# Reading a helical binder's interface, one mutation at a time

The target is a cupin type-2 domain-containing protein, and the binder is a small helical protein of 82 residues.

Target sequence: MTYGPNDRFWFLGGQARVLVPGKATGGSLSVMEFTDAAGHAPPLHVHDNEEEVWIVLDGRIRFFVGGETFDLEPGQVAYGPRGVAHSYLVRSETARLAAVFAPGDVEEWFTSNGSPVTDVDAVPAAFDIGAILASADAFRVRVAGPPPTE

Starting binder sequence: MSYEELLKAHKLLSSFVQNKKNAENLSDEELATLYNTAKDLAEKARKYKKEKDPETALLARIVVIYGRFAMKMFEKIREEQQ

Backbone model:
């Protein structure tokens, strides 16, 4: 599925969109936006190919990087080094963040597994979590553990 | 709750939220029953968010989120029927 920069899609129960695709930067970087509800957390994972920078745009988010935690507010930034396990947990009613990936192309993992958002205040139809997690290896993303709980 | 039970809960709760129009035609008693079903599934799933298996833990978290959404949806429909 191909999504333009204004197209939101569901991924693992959260909302995402691609703000700057890797194609637009010659593969140097890509930028995604995530909008998630309270208690949302992806699994702990590792990007073998990418440096990742998170910028909190709204709400409060706890980031987990290499066994350390960082509680961030809008305008604050976290860094996820290549090869280091990381995740995040939404601590406010909703949160919005940008993620910069360098290099870019990993955003295709998200778009390949996404489904269109038709109501931003809803949840998506049921989806196959196992299939989505299993597809990560093709993008050199490794699941390293369960989502954080605190 | 097993992984299979969490899958069934995910599908059932998804069906609740995807069939809002059908829910709007239900009696208050039927809506209360569905609300309690969603509540019970979410409460059971919360206990499995700490599972070591990443897929099971993530699915449990998703079931909690869907359950909360379904509860809110049914509650709003009941209020609108007053």
């Amino acid at each position: 599925m191909t999504y333009g920069p204004n197209d939101r899609f569901w991924f693992l129960g959260g909302q995402a969109r691609v703000l700057v695709p890797g194609k637009a930067t010659g593969g140097s970087l890509s930028v995604m936006e995530f909008t998630d509800a309270a208690g949302h957390a992806p699994p702990l994972h590792v990007h073998d190919n990418e440096e990742e920078v998170w910028i909190v745009l709204d709400g409060r988010i706890r980031f987990f990087v290499g066994g350390e935690t960082f509680d961030l507010e809008p305008g604050q930034v976290a860094y996820g080094p290549r090869g280091v396990a990381h995740s995040y947990l939404v601590r406010s009613e909703t949160a919005r963040l940008a993620a910069v990936f360098a290099p870019g192309d990993v955003e295709e993992w998200f778009t390949s597994n996404g489904s269109p958002v038709t109501d931003v205040d809803a949840v998506p139809a049921a989806f196959d979590i196992g299939a989505i997690l299993a597809s990560a290896d093709a993008f050199r993303v490794r699941v390293a553990g369960p989502p954080p709980t605190e | 709750m097993s992984y299979e039970e969490l899958l069934k809960a995910h599908k059932l709760l998804s069906s609740f939220v995807q069939n809002k129009k059908n829910a709007e035609n239900l009696s208050d008693e039927e809506l209360a029953t569905l609300y309690n079903t969603a509540k019970d599934l979410a409460e059971k799933a919360r206990k499995y968010k700490k599972e070591k298996d990443p897929e099971t833990a993530l699915l449990a978290r998703i079931v909690v989120i869907y359950g909360r959404f379904a509860m809110k949806m049914f509650e709003k429909i009941r209020e609108e029927q007053q």

Nothing here was tested at the bench: the structures and the binding outcomes are all computational predictions.

## The middle of helix 4 and its surroundings

The first trial paired p.Lys52Glu with p.Leu59Phe. Lys52, in the loop before helix 4 of the binder, only grazed the target's Pro146. Leu59, within helix 4, packed against the target's Ile129. The likely effect of the pair was that binding would get much weaker. The model could no longer place the binder with confidence, so there were no new contacts to read. One possibility is that phenylalanine's larger ring did not fit where leucine had, but the charge reversal at 52 came along with it. The parent stayed as it was.

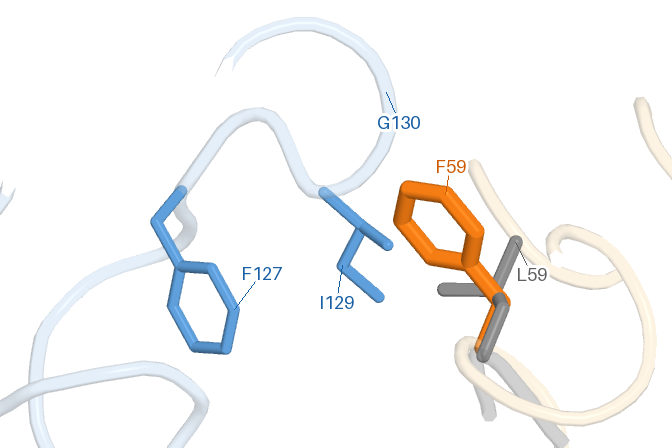
The binder's p.Leu59Phe laid onto the earlier design's pose, with the old side chain in gray, the new one in orange, and the target's Phe127, Ile129 and Gly130 in blue. The close-ups each come from a single predicted structure, whose polar contacts are dashed; a bond that most other predictions lack is treated as absent in the text.

The next trial moved to helix 1, with p.Lys11Tyr. The parent's lysine made only slight contact with the target's Ala126. In this binder, the mutation was predicted to leave binding essentially unaltered, and it was not carried forward. Tyr11 did pack against Ala126, and the neighboring His10 gained a side-chain hydrogen bond to the backbone of the target's Phe127. Those additions seem to have been worth little, perhaps because this position sits at the margin of the contact.

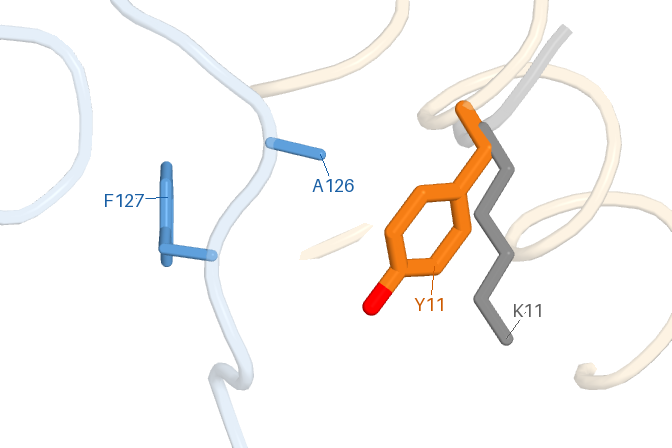
The binder's p.Lys11Tyr, shown with the target's Ala126 and Phe127.

Then came p.Lys49Asn together with p.Glu55Tyr. Lys49, in helix 3, lightly touched the target's Thr149. Glu55, in helix 4, packed on Gly130 and Leu133 of the target and hydrogen-bonded to the backbone of Gly130. The double mutation yielded a binder predicted to grip the target less firmly than the parent, which was kept. Asn49 now packed on Thr149, and Tyr55 still covered Gly130 and Leu133, but without the hydrogen bond. The binder's Pro54 lost Pro146, and its Arg61 lost Ala41. A bulky tyrosine may have unsettled these neighbors, though the pair cannot be separated.

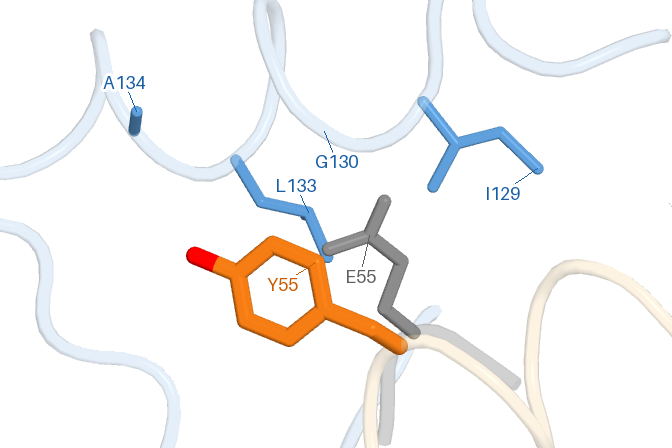
The binder's p.Glu55Tyr, shown with the target's Ile129, Gly130, Leu133 and Ala134.

## Helix 1 on the alanine-rich loop, and the rim at residue 49

p.His10Tyr was tried alone. The parent's histidine, in helix 1, packed on the target's Ala126 and Phe127. The likely effect of the mutation was that binding would get much weaker, so the parent stood. Tyr10 formed a hydrogen bond to the backbone of Phe127, but the histidine's packing was gone, and the binder's Ser14 lost both its packing on Ala126 and its hydrogen bond to that residue's backbone. The larger side chain probably disturbed the fit of helix 1 here.

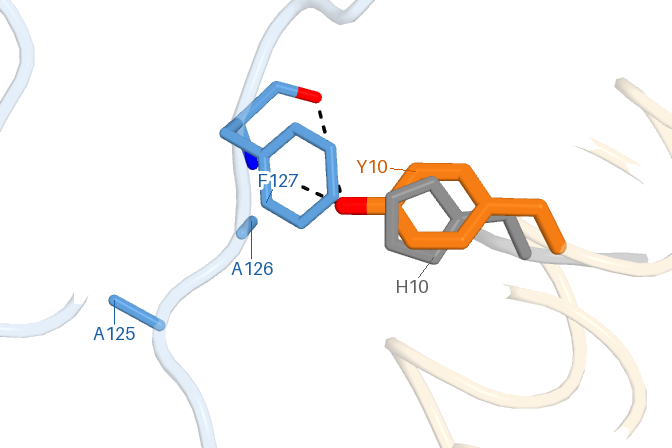
The binder's p.His10Tyr, shown with the target's Ala125, Ala126 and Phe127.

One helical turn beyond Ser14 came p.Val17Ile. The valine packed on the target's Val123. In this binder, the mutation was not predicted to alter binding appreciably, and the parent was retained. Ile17 packed on the same Val123, while the binder's Tyr66 lost a hydrogen bond to the backbone of Ala125. Both side chains are nonpolar and branched, which probably explains why the swap mattered so little.

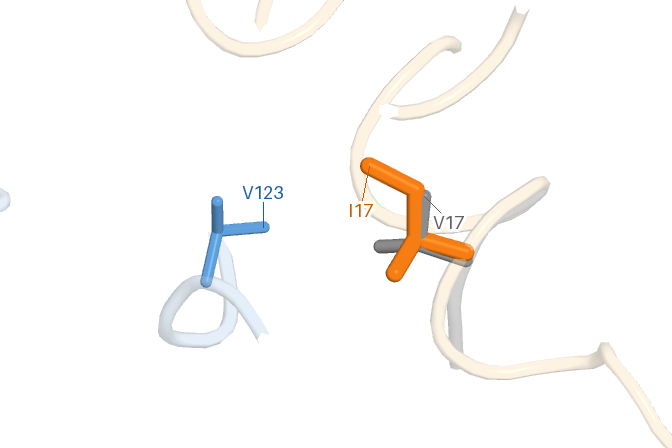
The binder's p.Val17Ile, shown with the target's Val123.

p.Lys49Met returned to helix 3, where the lysine still just brushed Thr149 of the target. The mutation yielded a binder that, compared with the parent, was predicted to grip the target more firmly. It became the new parent. Yet Met49 touched Thr149 as lightly as lysine had, and no other contact changed. The contacts do not explain the gain.

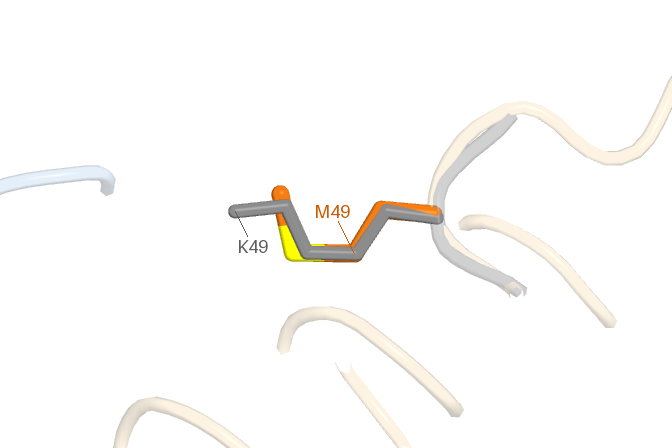
The binder's p.Lys49Met, with no target residue close enough to be drawn.

## The nonpolar face of helix 4

With Met49 in place, p.Leu58Lys and p.Leu59Ile were tried together. Leu58 packed on five target residues: Leu12, Pro43, Ile129, Leu133 and Pro147. Leu59 packed on Ile129. The likely effect of the pair was that binding would get much weaker, and the parent was kept. No confident placement of the binder emerged. A charged lysine is poorly suited to such nonpolar surroundings, which is a plausible cause, although Ile59 may have contributed.

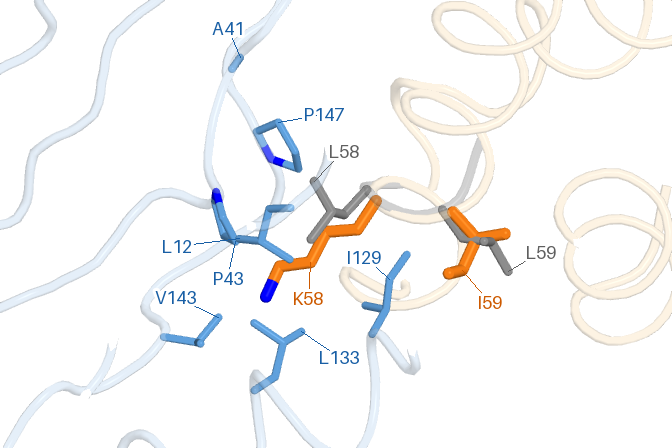
The binder's p.Leu58Lys and p.Leu59Ile laid onto the earlier design's pose, with the target's Leu12, Ala41, Pro43, Ile129, Leu133, Val143 and Pro147.

At the start of helix 4, p.Pro54Leu was combined with p.Ala57Ile. Pro54 packed on the target's Val143, Gly145 and Pro146, while Ala57 made slight contact with Pro146 and Pro147. In this binder, the pair was predicted to reduce binding severely, and it was dropped. Again the model offered no reliable arrangement. Two larger side chains may have crowded this close contact, but their shares are unknown.

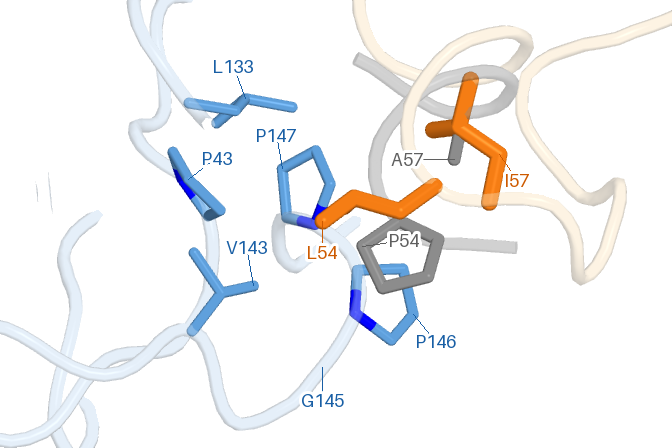
The binder's p.Pro54Leu and p.Ala57Ile, shown with the target's Pro43, Leu133, Val143, Gly145, Pro146 and Pro147.

A gentler pair followed at the two leucines, p.Leu58Ile with p.Leu59Val, starting from the same contacts as before. It yielded a binder predicted to grip the target far less firmly than the parent, which remained in place. Ile58 kept Pro43, Ile129, Leu133 and Pro147 but lost Leu12, and Val59 kept Ile129. So nonpolar character alone was not enough. The change of shape may have spoiled the fit, but the few contacts lost do not account for so large a drop.

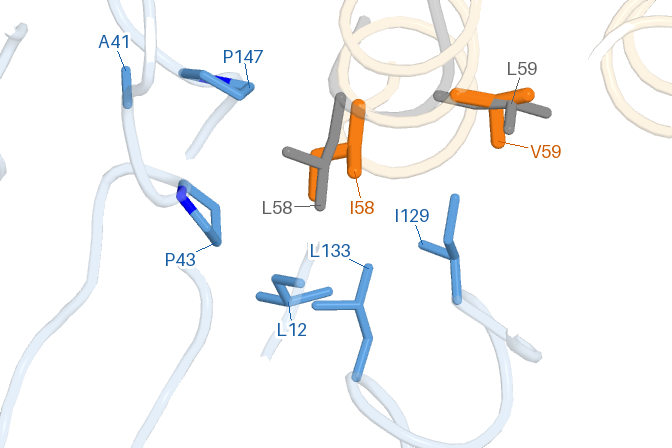
The binder's p.Leu58Ile and p.Leu59Val, shown with the target's Leu12, Ala41, Pro43, Ile129, Leu133 and Pro147.

## From helix 1 across to the far end of helix 4

p.Ser14Ala and p.Phe69Met came as a pair. Ser14 packed on the target's Ala126 and hydrogen-bonded to its backbone. Phe69, toward the end of helix 4, barely met Ala37. The likely effect of the pair was that binding would get stronger, and both mutations were carried into a new parent. Ala14 packed on Ala125 and Ala126, and Met69 packed on Pro124. The binder's Glu55 lost its hydrogen bond to Gly130. Better nonpolar contact may have outweighed two lost hydrogen bonds, but the gain cannot be divided between the mutations.

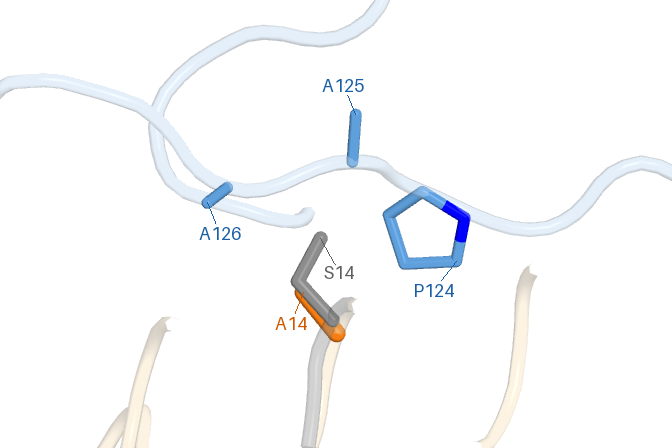
The binder's p.Ser14Ala, shown with the target's Pro124, Ala125 and Ala126.

p.Arg61Glu was made alone, in helix 4. The arginine hydrogen-bonded to the backbone of the target's Gly39 and Pro148 and packed on Ala41 and Pro147. In this binder, the mutation was predicted to reduce binding drastically, so the parent held. No dependable pose remained. Glutamate is shorter and carries the opposite charge, so it probably could not replace arginine's reach and hydrogen bonding.

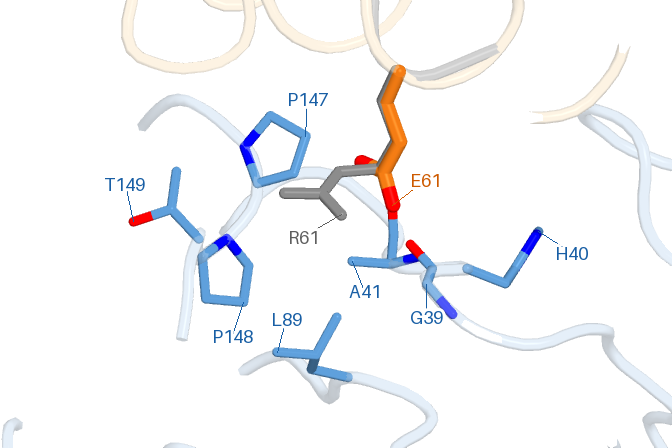
The binder's p.Arg61Glu laid onto the earlier design's pose, with the target's Gly39, His40, Ala41, Leu89, Pro147, Pro148 and Thr149.

Next, p.His10Val was joined to p.Arg68Tyr. His10 now packed on Ala126 and Phe127 of the target and hydrogen-bonded to the backbone of Phe127. Arg68, in helix 4, hydrogen-bonded to the backbone of Ala38. The pair yielded a binder predicted to grip the target much less firmly than the parent, which was kept. The model found no convincing placement. Valine's side chain cannot hydrogen-bond, a likely part of the loss, but tyrosine at 68 may matter as well.

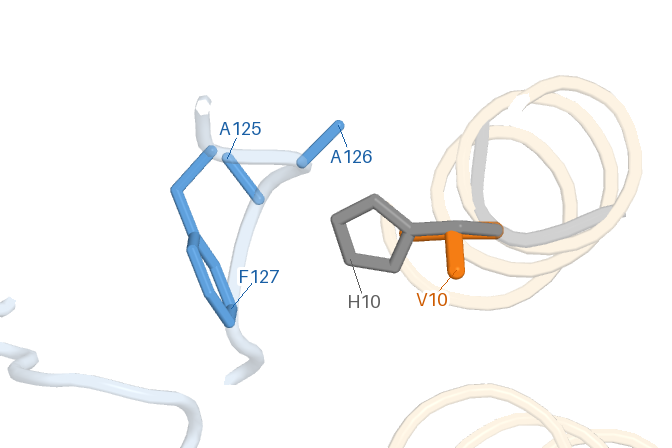
The binder's p.His10Val laid onto the earlier design's pose, with the target's Ala125, Ala126 and Phe127.

p.Glu55Asp and p.Tyr66Phe both lay in helix 4. Glu55 now packed on the target's Ile129 and Leu133. Tyr66 packed on Pro124 and hydrogen-bonded to the backbone of Ala125. The likely effect of the pair was that binding would get much weaker, and the parent stayed. The pose was lost. Phenylalanine lacks tyrosine's hydroxyl, but p.Val17Ile had lost the same Ala125 bond at no predicted cost, so that is unlikely to be the whole story.

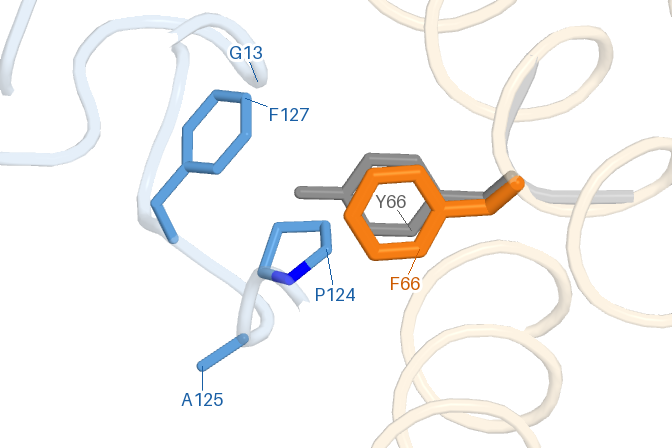
The binder's p.Tyr66Phe laid onto the earlier design's pose, with the target's Gly13, Pro124, Ala125 and Phe127.

Farther along the helix, p.Arg68Phe was paired with p.Lys72His. Arg68 held the backbone of the target's Ala38, and Lys72 formed a salt bridge with the target's Glu93. In this binder, the pair was predicted to reduce binding heavily, and it went no further. No trustworthy pose was left. Phenylalanine cannot hydrogen-bond through its side chain, and histidine is often uncharged, so both polar links were probably weakened.

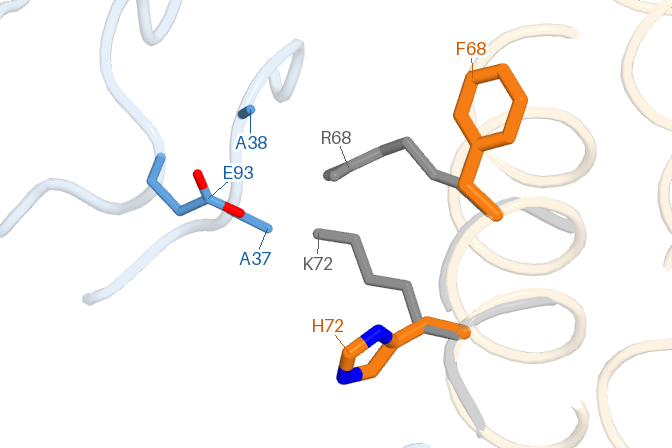
The binder's p.Arg68Phe and p.Lys72His laid onto the earlier design's pose, with the target's Ala37, Ala38 and Glu93.

p.Leu59Gln was then added to p.Arg61Glu. Leu59 packed on Ile129, and Arg61 made the contacts already described. The double mutation yielded a binder predicted to grip the target far less firmly than the parent, which was left unchanged. Once more, the binder could not be placed confidently. Since p.Arg61Glu alone had been predicted to do similar harm, the charge reversal probably suffices, and glutamine's own effect stays hidden.

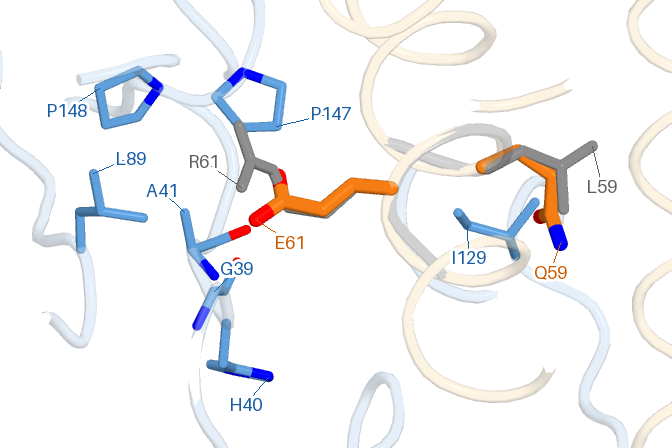
The binder's p.Leu59Gln and p.Arg61Glu laid onto the earlier design's pose, with the target's Gly39, His40, Ala41, Leu89, Ile129, Pro147 and Pro148.

Finally, p.Pro54Leu returned, this time with p.Ala57Met. Pro54 packed on Val143, Gly145 and Pro146 of the target, and Ala57 on Pro146. The likely effect was that binding would get much weaker, so the parent survived. Leu54 kept Val143 and Pro146 but lost Gly145, and Met57 kept Pro146. Elsewhere the binder's Lys20 gained a salt bridge with Asp119, Ile62 gained Leu12 and Tyr66 gained Val123, while Gln18 lost its packing on Ala125 and its hydrogen bonds to the backbone of Val123 and Pro124. The larger side chains may have shifted the binder, trading one set of contacts for another.

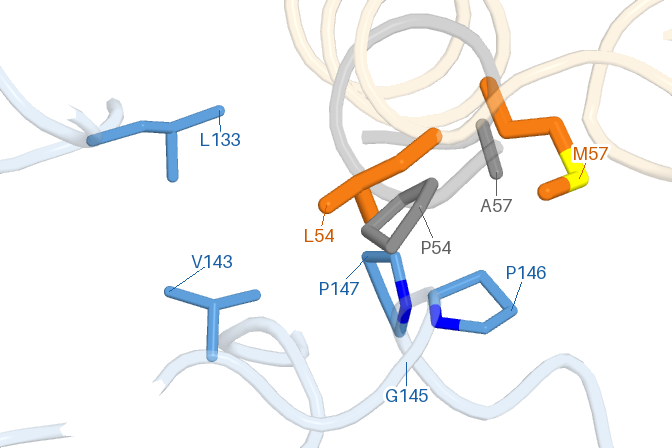
The binder's p.Pro54Leu and p.Ala57Met, shown with the target's Leu133, Val143, Gly145, Pro146 and Pro147.

The best design overall was therefore the parent carrying p.Lys49Met, p.Ser14Ala and p.Phe69Met, predicted to bind better than the start.

Final binder sequence: MSYEELLKAHKLLASFVQNKKNAENLSDEELATLYNTAKDLAEKARKYMKEKDPETALLARIVVIYGRMAMKMFEKIREEQQ

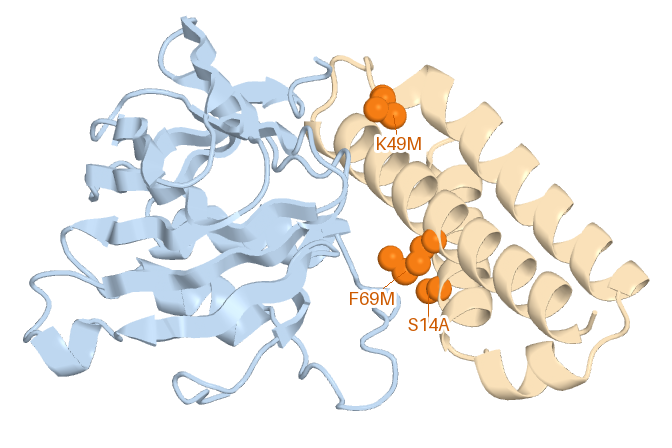
The whole final complex, with the target in pale blue, the binder in pale orange, and the side chains that differ from the start as orange spheres.

## What this target wants from a binder

The predictions favor a helix 4 with a nonpolar center and polar residues placed to meet particular partners. Leucine is favored at 58 and 59, facing the target's Ile129 and its neighbors; even other nonpolar side chains fared badly there, though always in combinations. Proline at 54 and alanine at 57 are best left alone, since both larger pairs failed.

Arginine at 61 has the clearest support, because reversing its charge was damaging by itself. Arg68 and Lys72, reaching the target's Ala38 and Glu93, also look worth keeping, as do Glu55 and Tyr66, but their separate contributions remain unresolved.

On helix 1, the predictions favor histidine at 10 and advise against tyrosine there. Small, nonpolar alanine at 14 suits the target's alanine-rich loop, and methionine at 69 suits nearby Pro124, with the caveat that these two were tested only together. Positions 11 and 17 tolerated the single changes tried. Methionine at 49 is favored too, for reasons the contacts do not reveal.

Above all, avoid trading a well-fitted side chain for a merely similar one, and do not count contacts as proof: several variants kept or gained them and were still predicted to bind no better, or worse.